Biochemist: Which surface does this nanobody cover on its target, a nuclear transport factor 2 family protein from Phenylobacterium sp.?

The target sequence is: MPSQDDTRLTLERYAAAWLKGDLPTLSALYADDIVFTYLGQHGLAGRHEGKPRALAALAEFTRRTGRRLKAVTDVMAGPNLGALVVREAMGPDAVEVTRVLVYTVRGGLMRTCTIYDEDPALIDRLVGDKPL

The starting nanobody is: QVQLQESGGGLVQPGGSLRLSCAASGSISNIFYTGWYRQAPGKQREQVATILFNGSTIYADSVKGRFTISRDNAKNTVYLQMNSLKPEDTAVYYCNALLLGGGGRSRESWGQGTQVTVSS

Structure prediction before any mutation:
Amino acid sequence: MPSQDDTRLTLERYAAAWLKGDLPTLSALYADDIVFTYLGQHGLAGRHEGKPRALAALAEFTRRTGRRLKAVTDVMAGPNLGALVVREAMGPDAVEVTRVLVYTVRGGLMRTCTIYDEDPALIDRLVGDKPL
Amino acid sequence: QVQLQESGGGLVQPGGSLRLSCAASGSISNIFYTGWYRQAPGKQREQVATILFNGSTIYADSVKGRFTISRDNAKNTVYLQMNSLKPEDTAVYYCNALLLGGGGRSRESWGQGTQVTVSS
């Protein structure tokens, strides 16, 4: 079942759903046991295991950073690993940054996601120290 | 604009139960989660229980097994059933909703809060 085509299709569906705000589709593309990882030195940093915690962490990150997706600039897919390269506006000044979201995909579902930020210091400041 | 109205707070003895209600009205499309936070005097506001749009729930460790969050979608109302209440549960409880739109744009609404007091 894992393949470069399967990974690409899944990421393309996720990106399209993200651009539209299609919450049911976004949630359906996560495996029940997804692990979502933020890097950095902020209160949401680390591993969030399971779909409920992953969705809550994603929502809380969005609330704190005010982030808005400006573009999906690339979709990269191998047989086991894929990435979305995106531009997002962050904070009250709408600072645009690149983010790379690296996924493992199996059976058309996202099983892990690790987030790499162009400007980790900005993210640390916007998120703050409060845990989930 | 979403408006949240809490009810159900009050005074109760240790070991007792209360049920809080949070009714949502207004432009309620795309609610990502609704939940309860609490704040005791001199403490930071803390998450208590959250129910997401897909029915998934998250509880603070301090209330797990004692509190249950649920939702009636027909009434746009979220409930917090609080059992086995302790003096440490004394706080103002706030209902909160987060809405997400296209591109991840978020809006947040808070209720006015309802007092829960657990005392002998």

Structural biologist: It covers a mostly helical patch, along with neighbouring loops and a short stretch of strand. All structures and binding effects here are computed, not measured in a laboratory. Numbering runs sequentially along each chain, without an antibody scheme. Each round mutates the parent, meaning the best design so far, and is compared with it.

Biochemist: What does I58A do in the binder's CDR2?

Structural biologist: It is a predicted loss, so the parent stays. The isoleucine rests against target P52 and R53. Alanine may be too short to reach them, but the mutant's placement is too uncertain to tell.

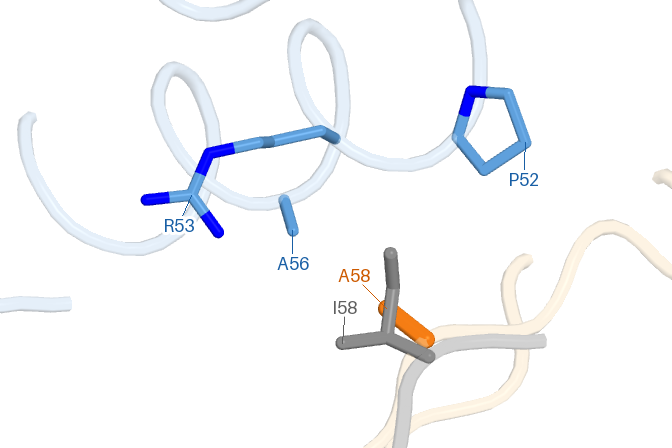
I58A is shown with the old side chain gray, the new one orange, and target P52, R53 and A56 blue. Dashes in these pictures mark polar contacts in a single prediction; the text counts only contacts that most of the models share.

Biochemist: And L52W, in the same loop?

Structural biologist: That design is less likely to bind, by the model. The leucine touches target L55. Tryptophan might crowd the site, though there is no reliable modelled arrangement to check.

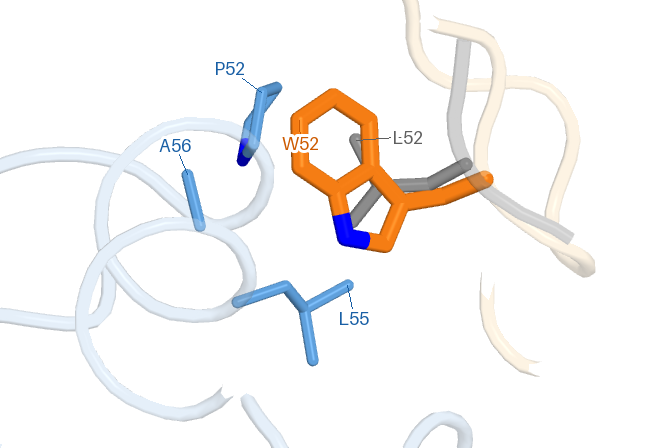
L52W appears beside target P52, L55 and A56.

Biochemist: What about G102P in CDR3?

Structural biologist: A predicted gain, and it becomes the parent. Glycine only grazes target W18 through G21, whereas proline sits against target K20. The backbone of binder G103 adds a hydrogen bond to target W18, although binder I58 loses target R53. Proline restricts the backbone, which may steady this glycine-rich loop.

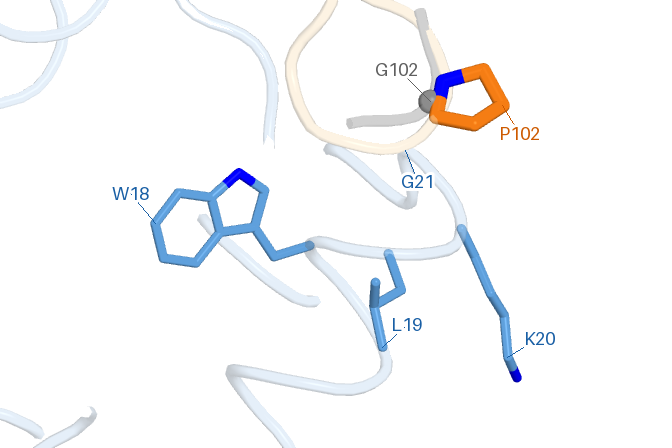
G102P is shown with target W18, L19, K20 and G21.

Biochemist: How does F32Y+G101D fare, spanning CDR1 and CDR3?

Structural biologist: The pair gives a predicted loss and is dropped. Tyrosine keeps phenylalanine's contacts with target L23, L55 and A59 and hydrogen-bonds to the L55 backbone. Aspartate finds no lasting partner where glycine skims target G21, and binder G103 loses a backbone bond to target L19. Either mutation could be responsible.

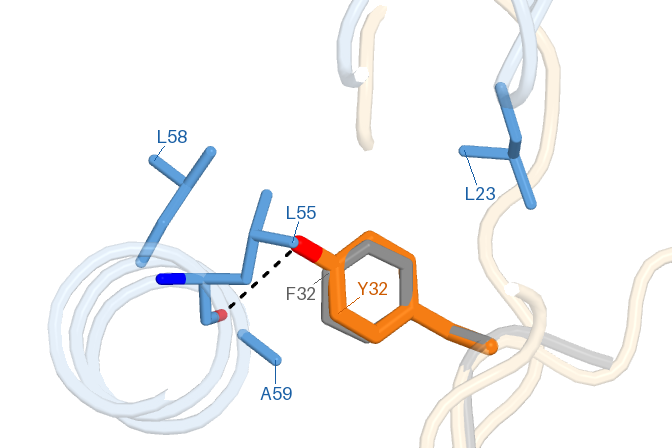
F32Y is drawn with target L23, L55, L58 and A59.

Biochemist: What happens with F32W?

Structural biologist: By the model, it is more likely to bind, and it is carried forward. Tryptophan keeps target L23 and A59, gives up L55, and reaches W18, L58 and T62. Its larger ring system probably covers this largely hydrophobic patch more fully. Nearby, binder N30 gains a hydrogen bond to the target G21 backbone, and binder Y33 one to target E60, though the contacts gained with G102P disappear.

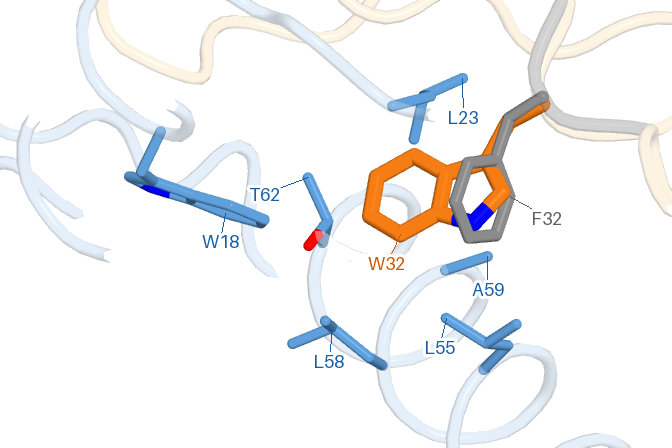
F32W sits among target W18, L23, L55, L58, A59 and T62.

Biochemist: And I58F, back in CDR2?

Structural biologist: This round brings a predicted gain, so F58 joins the parent. Where isoleucine now contacts only target R53, phenylalanine spans target P52, R53 and A56. Together with the alanine result, that suggests this helix surface rewards a broad nonpolar side chain.

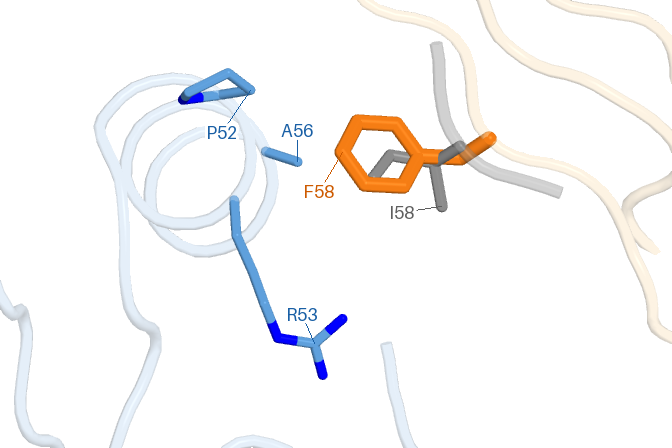
I58F appears with target P52, R53 and A56.

Biochemist: What does W32Y do?

Structural biologist: It makes binding less likely in the model, and W32 stays. Tyrosine contacts target L23, L55 and A59 and bonds to the L55 backbone, but misses target W18, L58 and T62. Binder Y33 also loses its bond to target E60. The hydroxyl apparently cannot make up for the smaller ring.

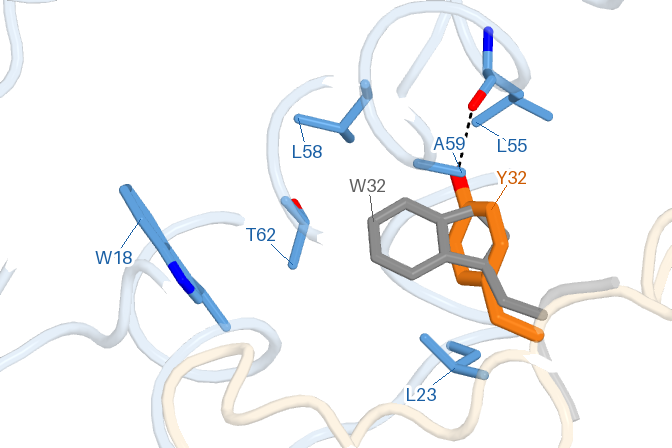
W32Y is shown among target W18, L23, L55, L58, A59 and T62.

Biochemist: How about G104Q in CDR3?

Structural biologist: A large predicted loss. Glycine forms a backbone-to-backbone hydrogen bond with target W18. Glutamine trades that for packing against W18 and a hydrogen bond to target R67, while binder W32 loses touch with W18. Having no side chain may be what lets the loop lie close here.

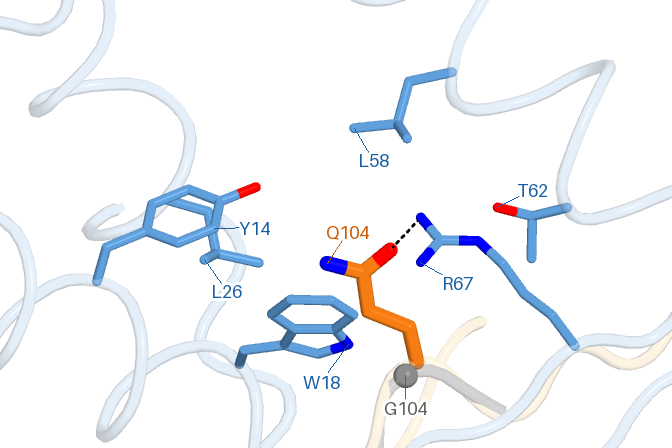
G104Q is drawn with target residues including W18, T62 and R67.

Biochemist: And S56I in CDR2?

Structural biologist: The model makes it much less likely to bind. Serine and isoleucine both touch target P52, so that contact does not explain it. Elsewhere, binder W32, Y33 and F58 lose their contacts with target W18, E60 and P52, respectively. The branched side chain may nudge the whole binder aside.

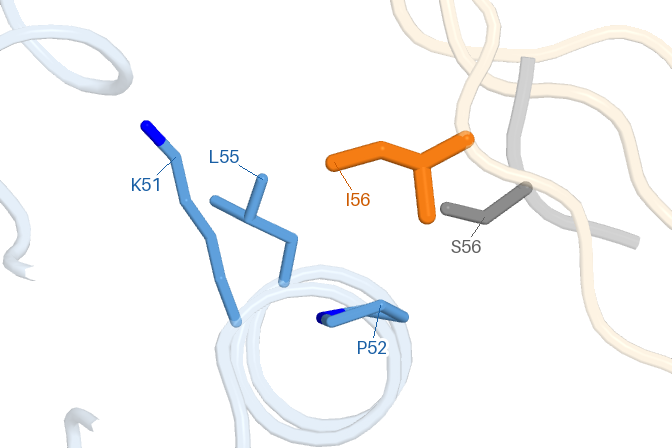
S56I appears beside target K51, P52 and L55.

Biochemist: What comes of L100I in CDR3?

Structural biologist: A predicted loss, leaving the parent unchanged. Leucine lies against target W18, G21 and L23, and isoleucine against L23 and T62. Binder W32 picks up target L55 but loses W18 and T62. Branching closer to the backbone seems to disturb how the two binder residues share this patch.

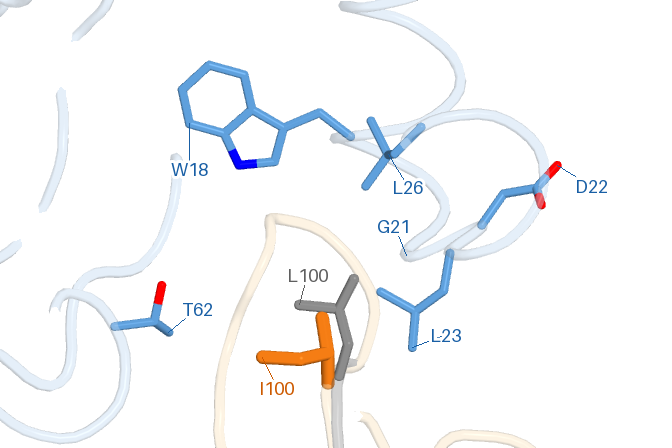
L100I is shown with target residues including W18, G21, L23 and T62.

Biochemist: And L52P in CDR2?

Structural biologist: The predicted loss is large. In this parent, leucine touches target L55 and A56, while proline holds no stable contact. It may both lack the reach and distort the loop.

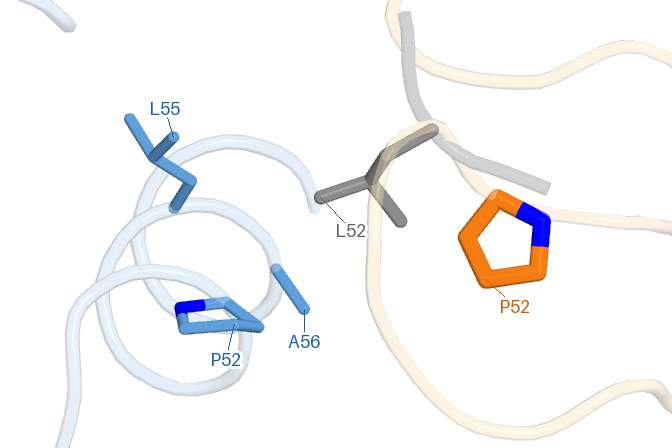
L52P is drawn beside target P52, L55 and A56.

Biochemist: How does W32M fare in CDR1?

Structural biologist: It is far less likely to bind, by the model. Methionine retains target L23 and A59 but not W18, L58 or T62, and binder Y33 loses its bond to target E60. A flexible hydrophobic chain seems a poor substitute for a broad, rigid ring.

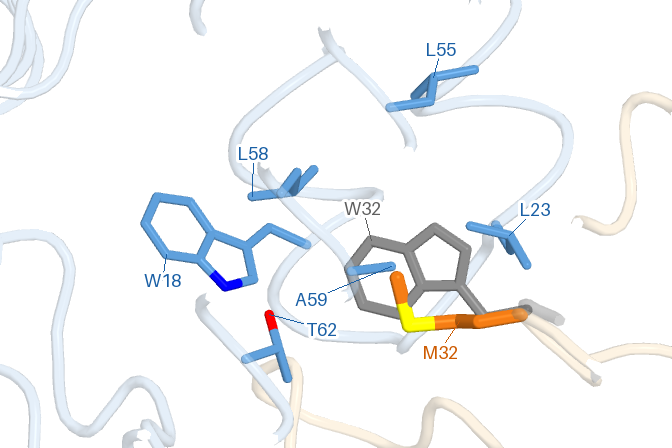
W32M appears among target W18, L23, L55, L58, A59 and T62.

Biochemist: What about N54T+G103S, in CDR2 and CDR3?

Structural biologist: Together they give a predicted gain, and both are kept. Asparagine just brushes target L55, and threonine is similarly marginal near S27 and L55. Serine preserves glycine's backbone bonds to target L19 and L69 but not W18. Meanwhile, binder W32 gains a hydrogen bond to the target L55 backbone, and binder L52 meets target P52. The benefit may be indirect, and neither mutation can be credited alone.

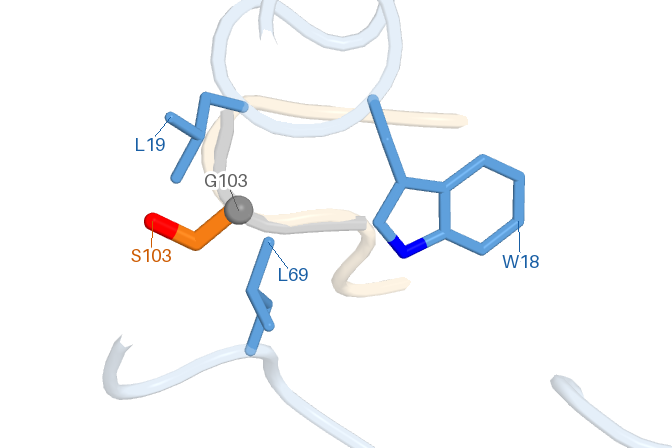
G103S is shown with target W18, L19 and L69.

Biochemist: What does W32F do in this parent?

Structural biologist: Restoring phenylalanine is a predicted loss. It contacts target L23, L55 and A59, giving up W18, L58 and T62. It also lacks tryptophan's ring NH, and the bond to the L55 backbone goes.

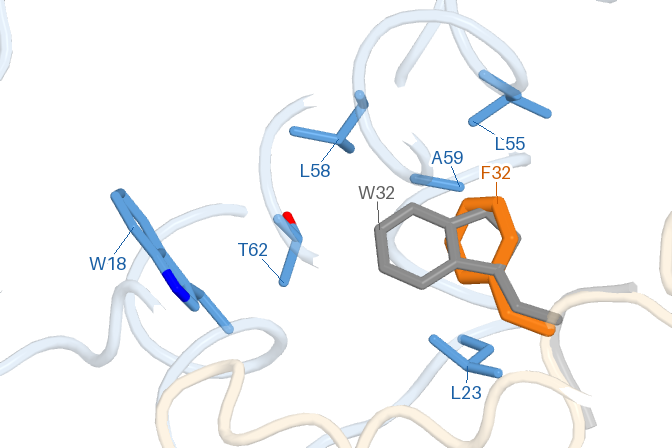
W32F is drawn among target W18, L23, L55, L58, A59 and T62.

Biochemist: And W32M on the same parent?

Structural biologist: Again, a large predicted loss. Tryptophan's wide footprint and hydrogen bond give way to contacts with only target L23 and A59. Binder S103 gains a backbone bond to target W18, which apparently does not compensate.

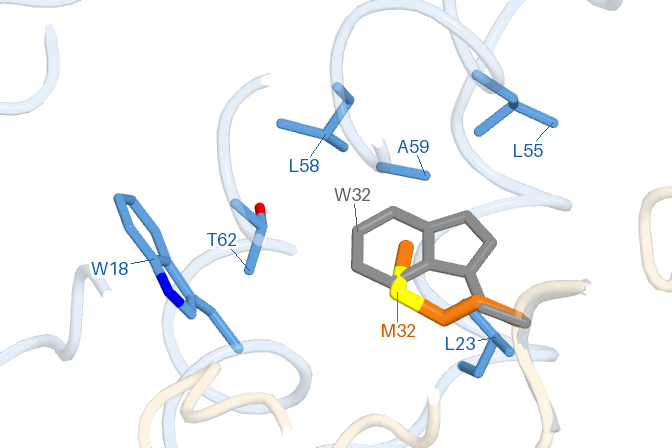
W32M is shown with target W18, L23, L55, L58, A59 and T62.

Biochemist: Which design comes out best overall?

Structural biologist: The one carrying F32W+N54T+I58F+G102P+G103S. By the model, it is far more likely to bind than the start, and its interface is predicted with confidence.

Its sequence is: QVQLQESGGGLVQPGGSLRLSCAASGSISNIWYTGWYRQAPGKQREQVATILFTGSTFYADSVKGRFTISRDNAKNTVYLQMNSLKPEDTAVYYCNALLLGPSGRSRESWGQGTQVTVSS

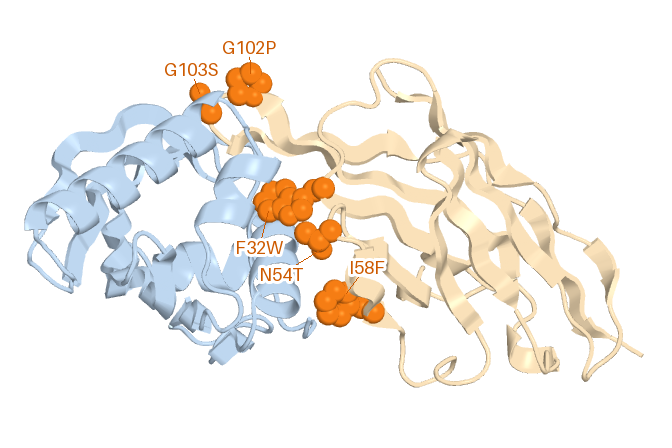
The final complex shows the target in pale blue, the binder in pale orange, and side chains that differ from the start as orange spheres.

Biochemist: So what does this target want from a binder?

Structural biologist: The predictions favor tryptophan at binder position 32, bridging target W18 and L23 to L58, A59 and T62. In CDR2 they favor phenylalanine at 58 over target P52, R53 and A56, with leucine at 52 and a small serine at 56.

In CDR3 they favor leucine at 100, proline at 102 and glycine at 104, in a loop whose backbone bonds to target W18, L19 and L69. Binder T54 and S103 are supported only as a pair. The model also has binder Y33 bonding to target E60 and R63, and binder E108 forming a salt bridge with R63, though no round tests those positions.

The predictions argue against smaller side chains at binder position 32, alanine at 58, tryptophan or proline at 52, isoleucine at 56 or 100, and glutamine at 104.